Side-chain changes in a minibinder against a ribosomal protein acetyltransferase

The target was the ribosomal protein S18-alanine N-acetyltransferase from Actinomycetota, possibly a single domain of it. Its site combined hydrophobic strand residues with nearby acidic groups, a helix bearing several charges, and surrounding loops.

Target sequence: MDVRVDRPAPSGLVVTVSPMRRRHLPAVLAIEAQVHPRPWSSRLFDDELARSNRVYLVARVGPTVVGYAGLLMIVDDGHVTTVAVDPVWQRRGVATRLLVELVRQGHLLGANQLTLEVRMSNTGAQEMYRRFGFSPAGARKAYYNDNAEDALVMWAHEITTPEYAVRLDDIEAALMPATDRQGLPSPAPHPDGASRPVHPGADRGRMGGP

The binder had 67 residues and met the target with two helices and the loop between them.

Starting sequence: GMTPKERELEVLRREKSRLFEKYFAAYRVSRENPRGSEEFLAARREEDAVEAEFEVVVDEYRRVEAQ

Here is the predicted structure of the unmutated complex.
């Protein structure tokens, strides 16, 4: 029996999203060990962080890393490689905030569509991805080695359309308070609501530098 | 039915999908092998080769689309 879990009401949490750096890796690896049967190694994260066609983000509450996400770019297609949230912090909008920023950074890098794999049993993540415009497009048989579970392959097409921009804005507007973006290029010229940039130009910083 | 332009675009979309799957397969090999191993290095080369091929298909798609 599947129990649909409605998205919880937005909390009052201030969540900061910023580029993943080497200094975040101890906390990232601790979350990996809790949420993945086959966690990525430190060396895999190091390799991903060194490549220019990758986007890796962390979410923090105060000094604490509470989640992370990653994207691989192949010319104009993006592949969401990981989205993870510390179990203590789940269902508080952290994954949603990470994915909003990941999509925006992917779009800045030229992504026209996105894809991902998700466990067939992970109905909560599938519901979140459907809200972002992902829909089922196939399966990978026995993809997950721990239990031979199939992966659902999902695609979000046409992420560059005005309709998609409205979708993303609506998702973000429901997240209160607004995400604190640090070290990320600014995605919008029309701020809505309670956006509070610390330095109006600074949020347009480069991902990973020149 | 589909115009000749629409048919050509569909062929190119299928080719992109095939190349994406080829890239993803190589990417998984590179992730599952130690950095610097022969398996990792071979997979990395395959990723690069497929990405170059993918770019050619994307360029052709854009050319046909603009007609």

All structures and effects on binding described here were computed, so they are plausible estimates and not measurements. Each step changed the template, meaning the best design up to that point.

The first step was R35V, in the binder's loop, where arginine had formed a salt bridge with target D47. Under this change, predicted affinity for the target went up sharply. Valine rested against target R43 and L44, with a backbone hydrogen bond to R43, while binder Y27 lost its hydrogen bond and packing with target E48. A compact nonpolar residue probably suited this stretch of the target helix better than a flexible positive one beside R43. The variant became the template.

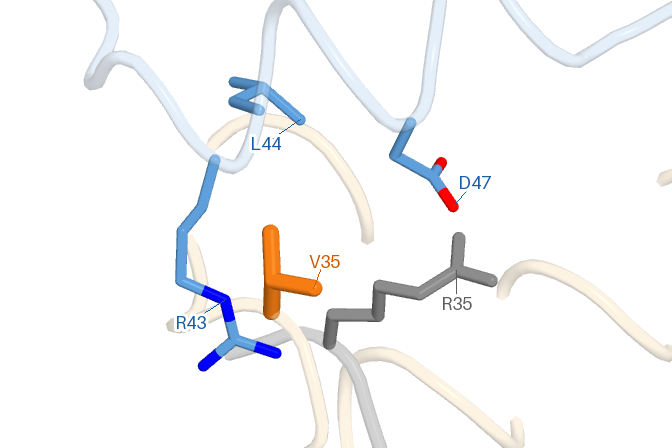
R35V beside target R43, L44 and D47, with the old side chain in gray, the new one in orange and target residues in blue. The close-ups each come from a single predicted structure, whose polar contacts are dashed; only those that persist from model to model count as bonds in the text.

Next came E47N, in the binder's second helix, replacing a glutamate that paired with target R54. After this change, the binder was predicted to bind as before. Asparagine had no lasting target contact, and binder F20 lost its contact with target D77, but binder R28 and E32 gained hydrogen bonds to the target's Y143 backbone and N145, respectively. Gains may have offset losses. The template stayed.

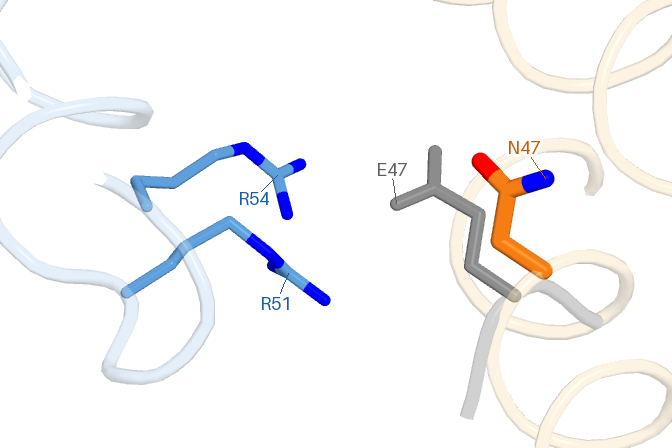
The binder's E47N change, shown with target R51 and R54.

V35P returned to the loop, where valine touched target R43 and L44. Its computed effect on binding, judged against the template, was neutral. Proline kept both contacts and the backbone hydrogen bond to R43, suggesting that either small nonpolar residue could serve. Valine was retained.

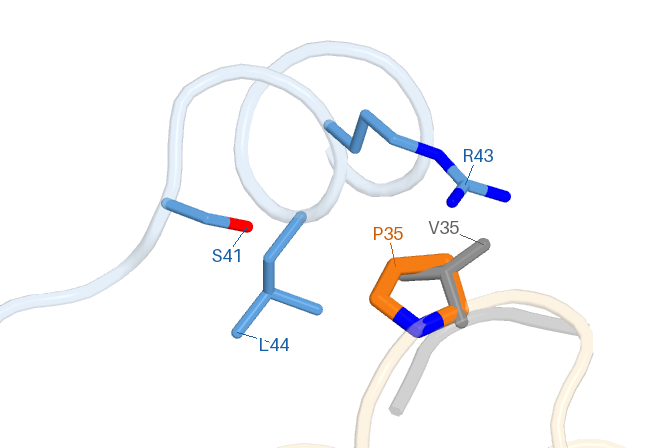
V35P in the binder's loop, near target S41, R43 and L44.

F24L/F54K changed one phenylalanine in each binder helix. F24 had lain against target H79, E117, R140 and Y143, and F54 against target I74, V75 and D77. Together, the changes were expected to raise affinity for the target. Leucine covered a smaller patch, target I74 and H79. Lysine still touched target V75, and added a hydrogen bond to the I74 backbone and salt bridges to D76 and D77. Elsewhere, binder Y27 recovered its contacts with target E48, binder R31 gained a hydrogen bond to target Y143, and binder K16 lost its bridge to target D77.

Lysine plausibly fitted because its hydrocarbon stem could lie along valine while its charged tip reached the aspartates. Neither change was tried alone, however, so the credit belonged to the pair. Both entered the template.

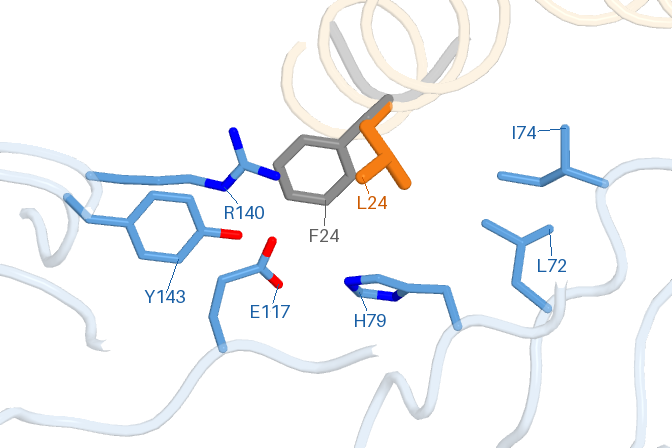
F24L, shown with target L72, I74, H79, E117, R140 and Y143.

E55Q removed the charge from a second-helix residue that leaned on target V75. The modelled outcome was a complex of unchanged stability. Glutamine kept that contact, and binder E51 gained a hydrogen bond to target N53. Packing against valine probably relied on the carbon chain that glutamate and glutamine share. The change was set aside.

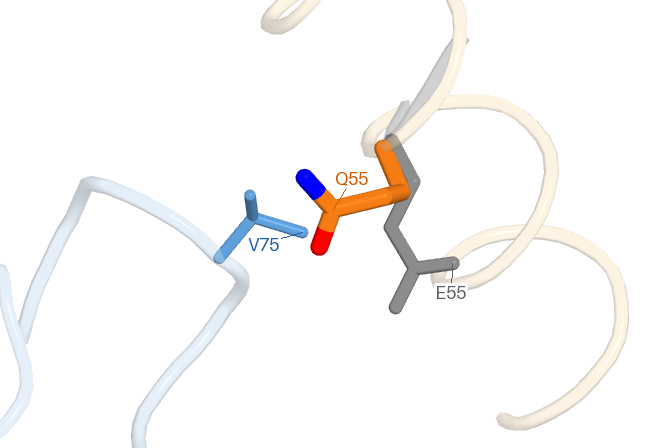
The binder's E55Q change next to target V75.

E51S shortened a second-helix side chain that only grazed target N53, M73 and V75. Under E51S, predicted affinity held steady. Serine kept just a faint contact with V75, so the glutamate's longer reach had apparently contributed little. The template kept E51.

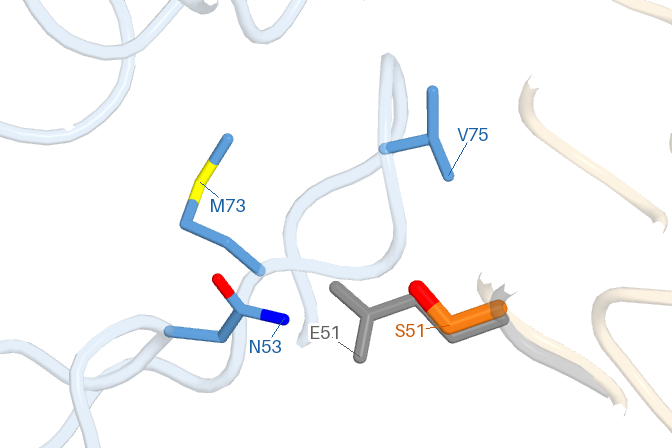
E51S, with target N53, M73 and V75.

R13S, in the first helix, replaced an arginine with no consistent partner on the target. Afterward, the binder was expected to bind much as it had. Serine found no partner either, as would fit a position outside the working interface, and it was not carried forward.

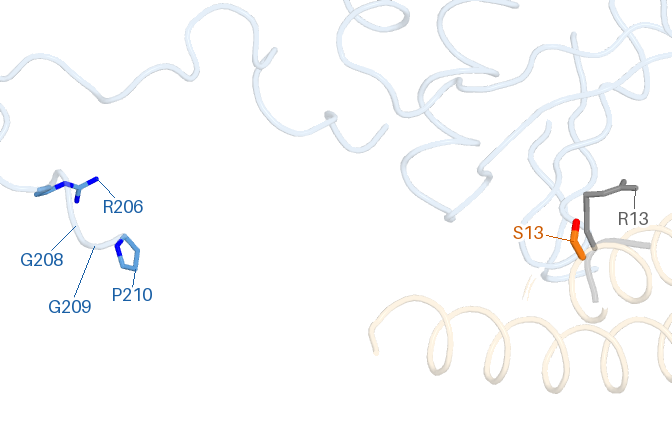
R13S, drawn with target R206, G208, G209 and P210.

V35P was then tried on the template that now carried F24L/F54K, where valine again lay against target R43 and L44. The predicted effect on binding was neutral. Proline made the same packing contacts, plus a backbone hydrogen bond to R43 that was missing from this template's model. The shared packing seemed to matter more than that bond, and valine stayed.

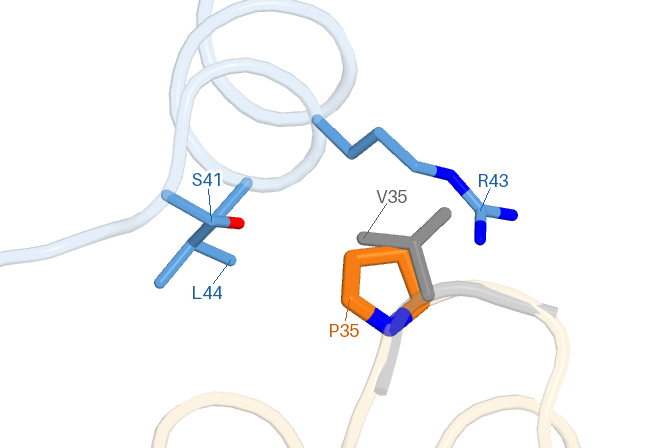
V35P and the neighboring target residues S41, R43 and L44.

R31T altered a first-helix arginine that touched target W40 and formed a hydrogen bond with target Y143. This change was expected to leave affinity intact. Threonine lost the bond but stayed against W40 and also reached target L44, perhaps trading a polar contact for a nonpolar one of similar worth. The template kept arginine.

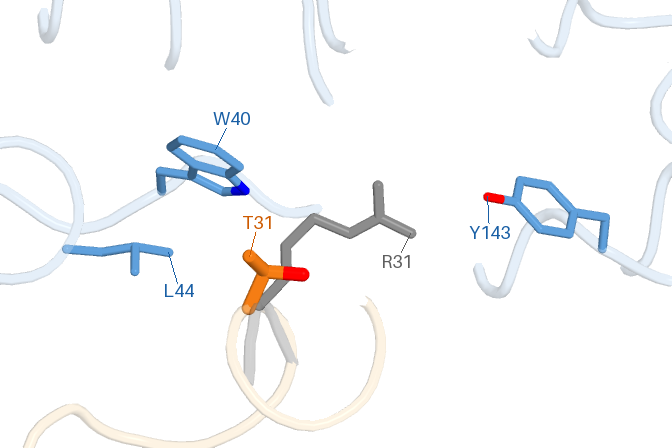
R31T among target W40, L44 and Y143.

E65D trimmed an acidic residue near the end of the second helix, where it had no stable target contact. In the prediction, it left the strength of the complex unchanged. Aspartate also made no such contact, which probably explained the indifference. It was not adopted.

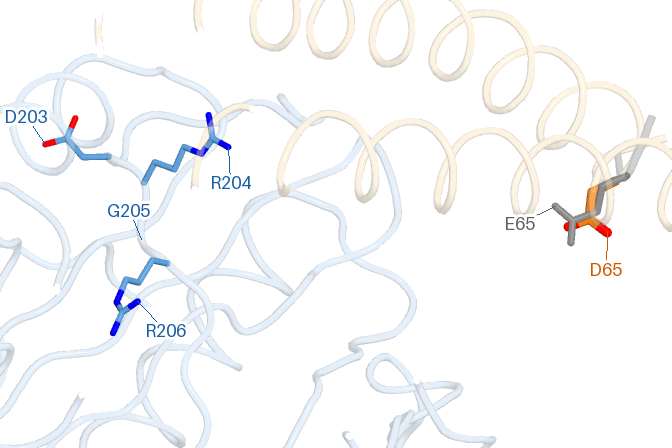
E65D, drawn with target D203, R204, G205 and R206.

E55F/E65H replaced two binder glutamates, the first resting on target V75 and the second without a regular partner. After both changes, the binder was predicted to bind about as tightly as the template. Phenylalanine touched target V75 and R196, while histidine remained unengaged. As with glutamine earlier, the V75 contact survived, and the ring's extra reach brought no evident benefit in this pair. Neither change was kept.

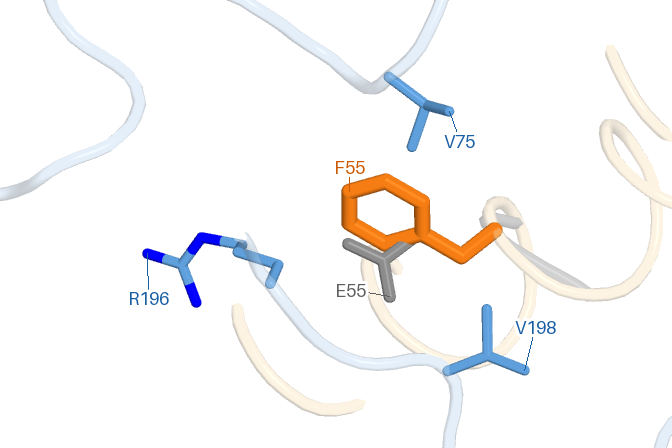
E55F with target V75, R196 and V198, the old binder superimposed on the new pose.

F40D put an acid in place of a second-helix phenylalanine that lay against target D47. Judged against the template, the computed effect was neutral. Aspartate made no persistent contact, and the binder shifted on the target. Binder R31 exchanged its hydrogen bond to target Y143 for a salt bridge to target D47, coming near the like charge of target R51, and binder V35 also reached D47. Binder R44 lost its bridge to target E48 but moved away from positively charged target R54. This rearrangement may have compensated for the missing ring. The template was unchanged.

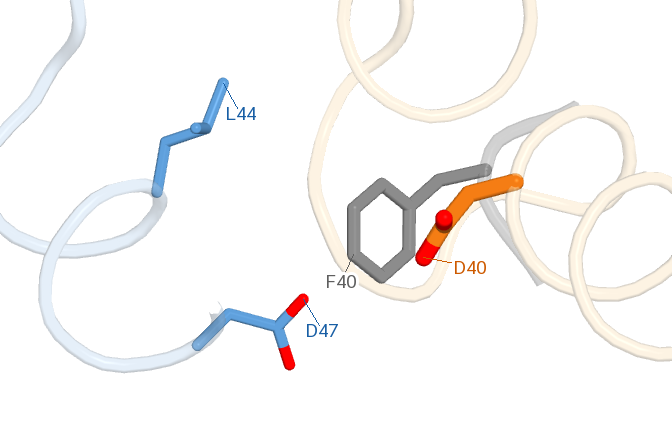
The binder's F40D change, with target L44 and D47.

R62Y changed a second-helix arginine that only brushed target D76. Tyrosine here was expected to preserve affinity at about the same level. It formed hydrogen bonds with target D76 and N112, so the contacts alone did not explain the lack of a gain. Arginine remained.

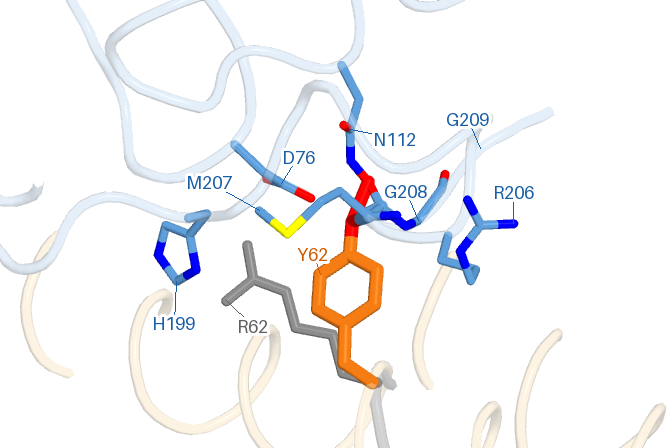
R62Y with target D76, N112, H199 and R206 through G209.

S17G removed a small first-helix side chain that had no sustained contact with the target. The outcome was a complex predicted to be about as stable as before. Glycine was likewise unengaged, and binder R31 lost its hydrogen bond to target Y143, another hint that this bond was dispensable. The template kept serine.

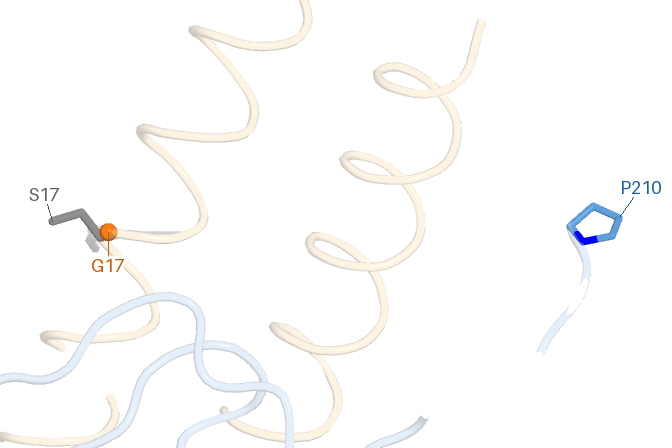
The binder's S17G change, drawn with target P210.

F20T replaced a first-helix ring that sat against target I74, D77, T115 and W155. Under F20T, predicted affinity went up. Threonine stayed in contact with D77 and W155 and added a hydrogen bond to D77, while binder K54 gained packing against target I74. A hydroxyl was probably a better neighbor for the aspartate than a bulky nonpolar ring, and the lysine may have made up some of the lost coverage. This change was kept.

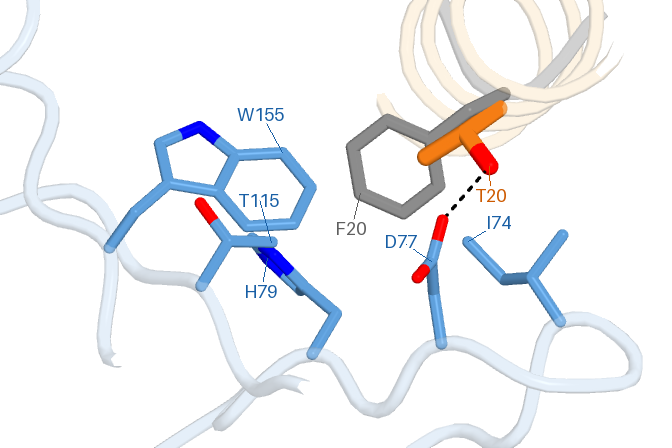
F20T among target I74, D77, H79, T115 and W155.

The best design overall was F20T/F24L/R35V/F54K. It had a confidently modelled interface and was predicted to bind far better than the starting design.

Final sequence: GMTPKERELEVLRREKSRLTEKYLAAYRVSRENPVGSEEFLAARREEDAVEAEKEVVVDEYRRVEAQ

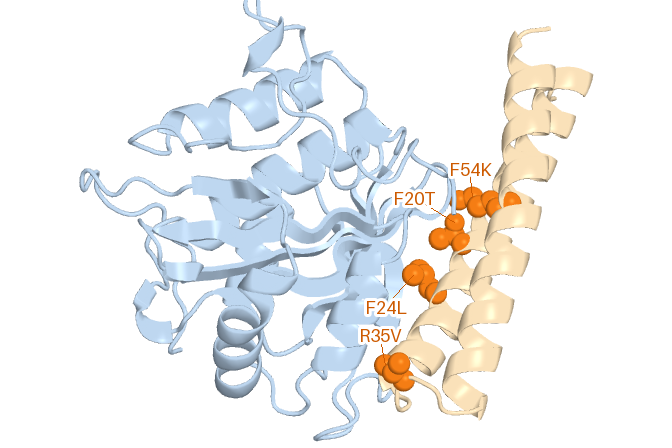
The whole final complex, with the target in pale blue, the binder in pale orange and side chains that differ from the start as orange spheres.

For this target, the predictions favored covering hydrophobic I74 and V75 while giving polar partners to the adjoining D76 and D77. In the binder, that meant a small hydroxyl-bearing residue at position 20, and leucine at 24 together with lysine at 54. The largest predicted gain came from a compact nonpolar residue at binder position 35 against target R43 and L44, where valine and proline served about equally.

Other binder residues held the modelled interface but were never varied. Y23 and Y27 lay on target L72 and formed hydrogen bonds to target N53 and E48, respectively, and binder V58 covered target V75. Salt bridges joined binder K16 to target D76, binder E21 to target R140, binder R44 to target D47 and E48, and binder D48 to target R51.

The changes tried at binder positions 13, 17, 31, 40, 47, 51, 55, 62 and 65 made little predicted difference, even when they added contacts. The predictions argued for avoiding arginine at binder position 35, phenylalanine at 20, and the phenylalanine pair at 24 and 54, in favor of less bulky side chains matched to the site's mix of nonpolar and acidic groups.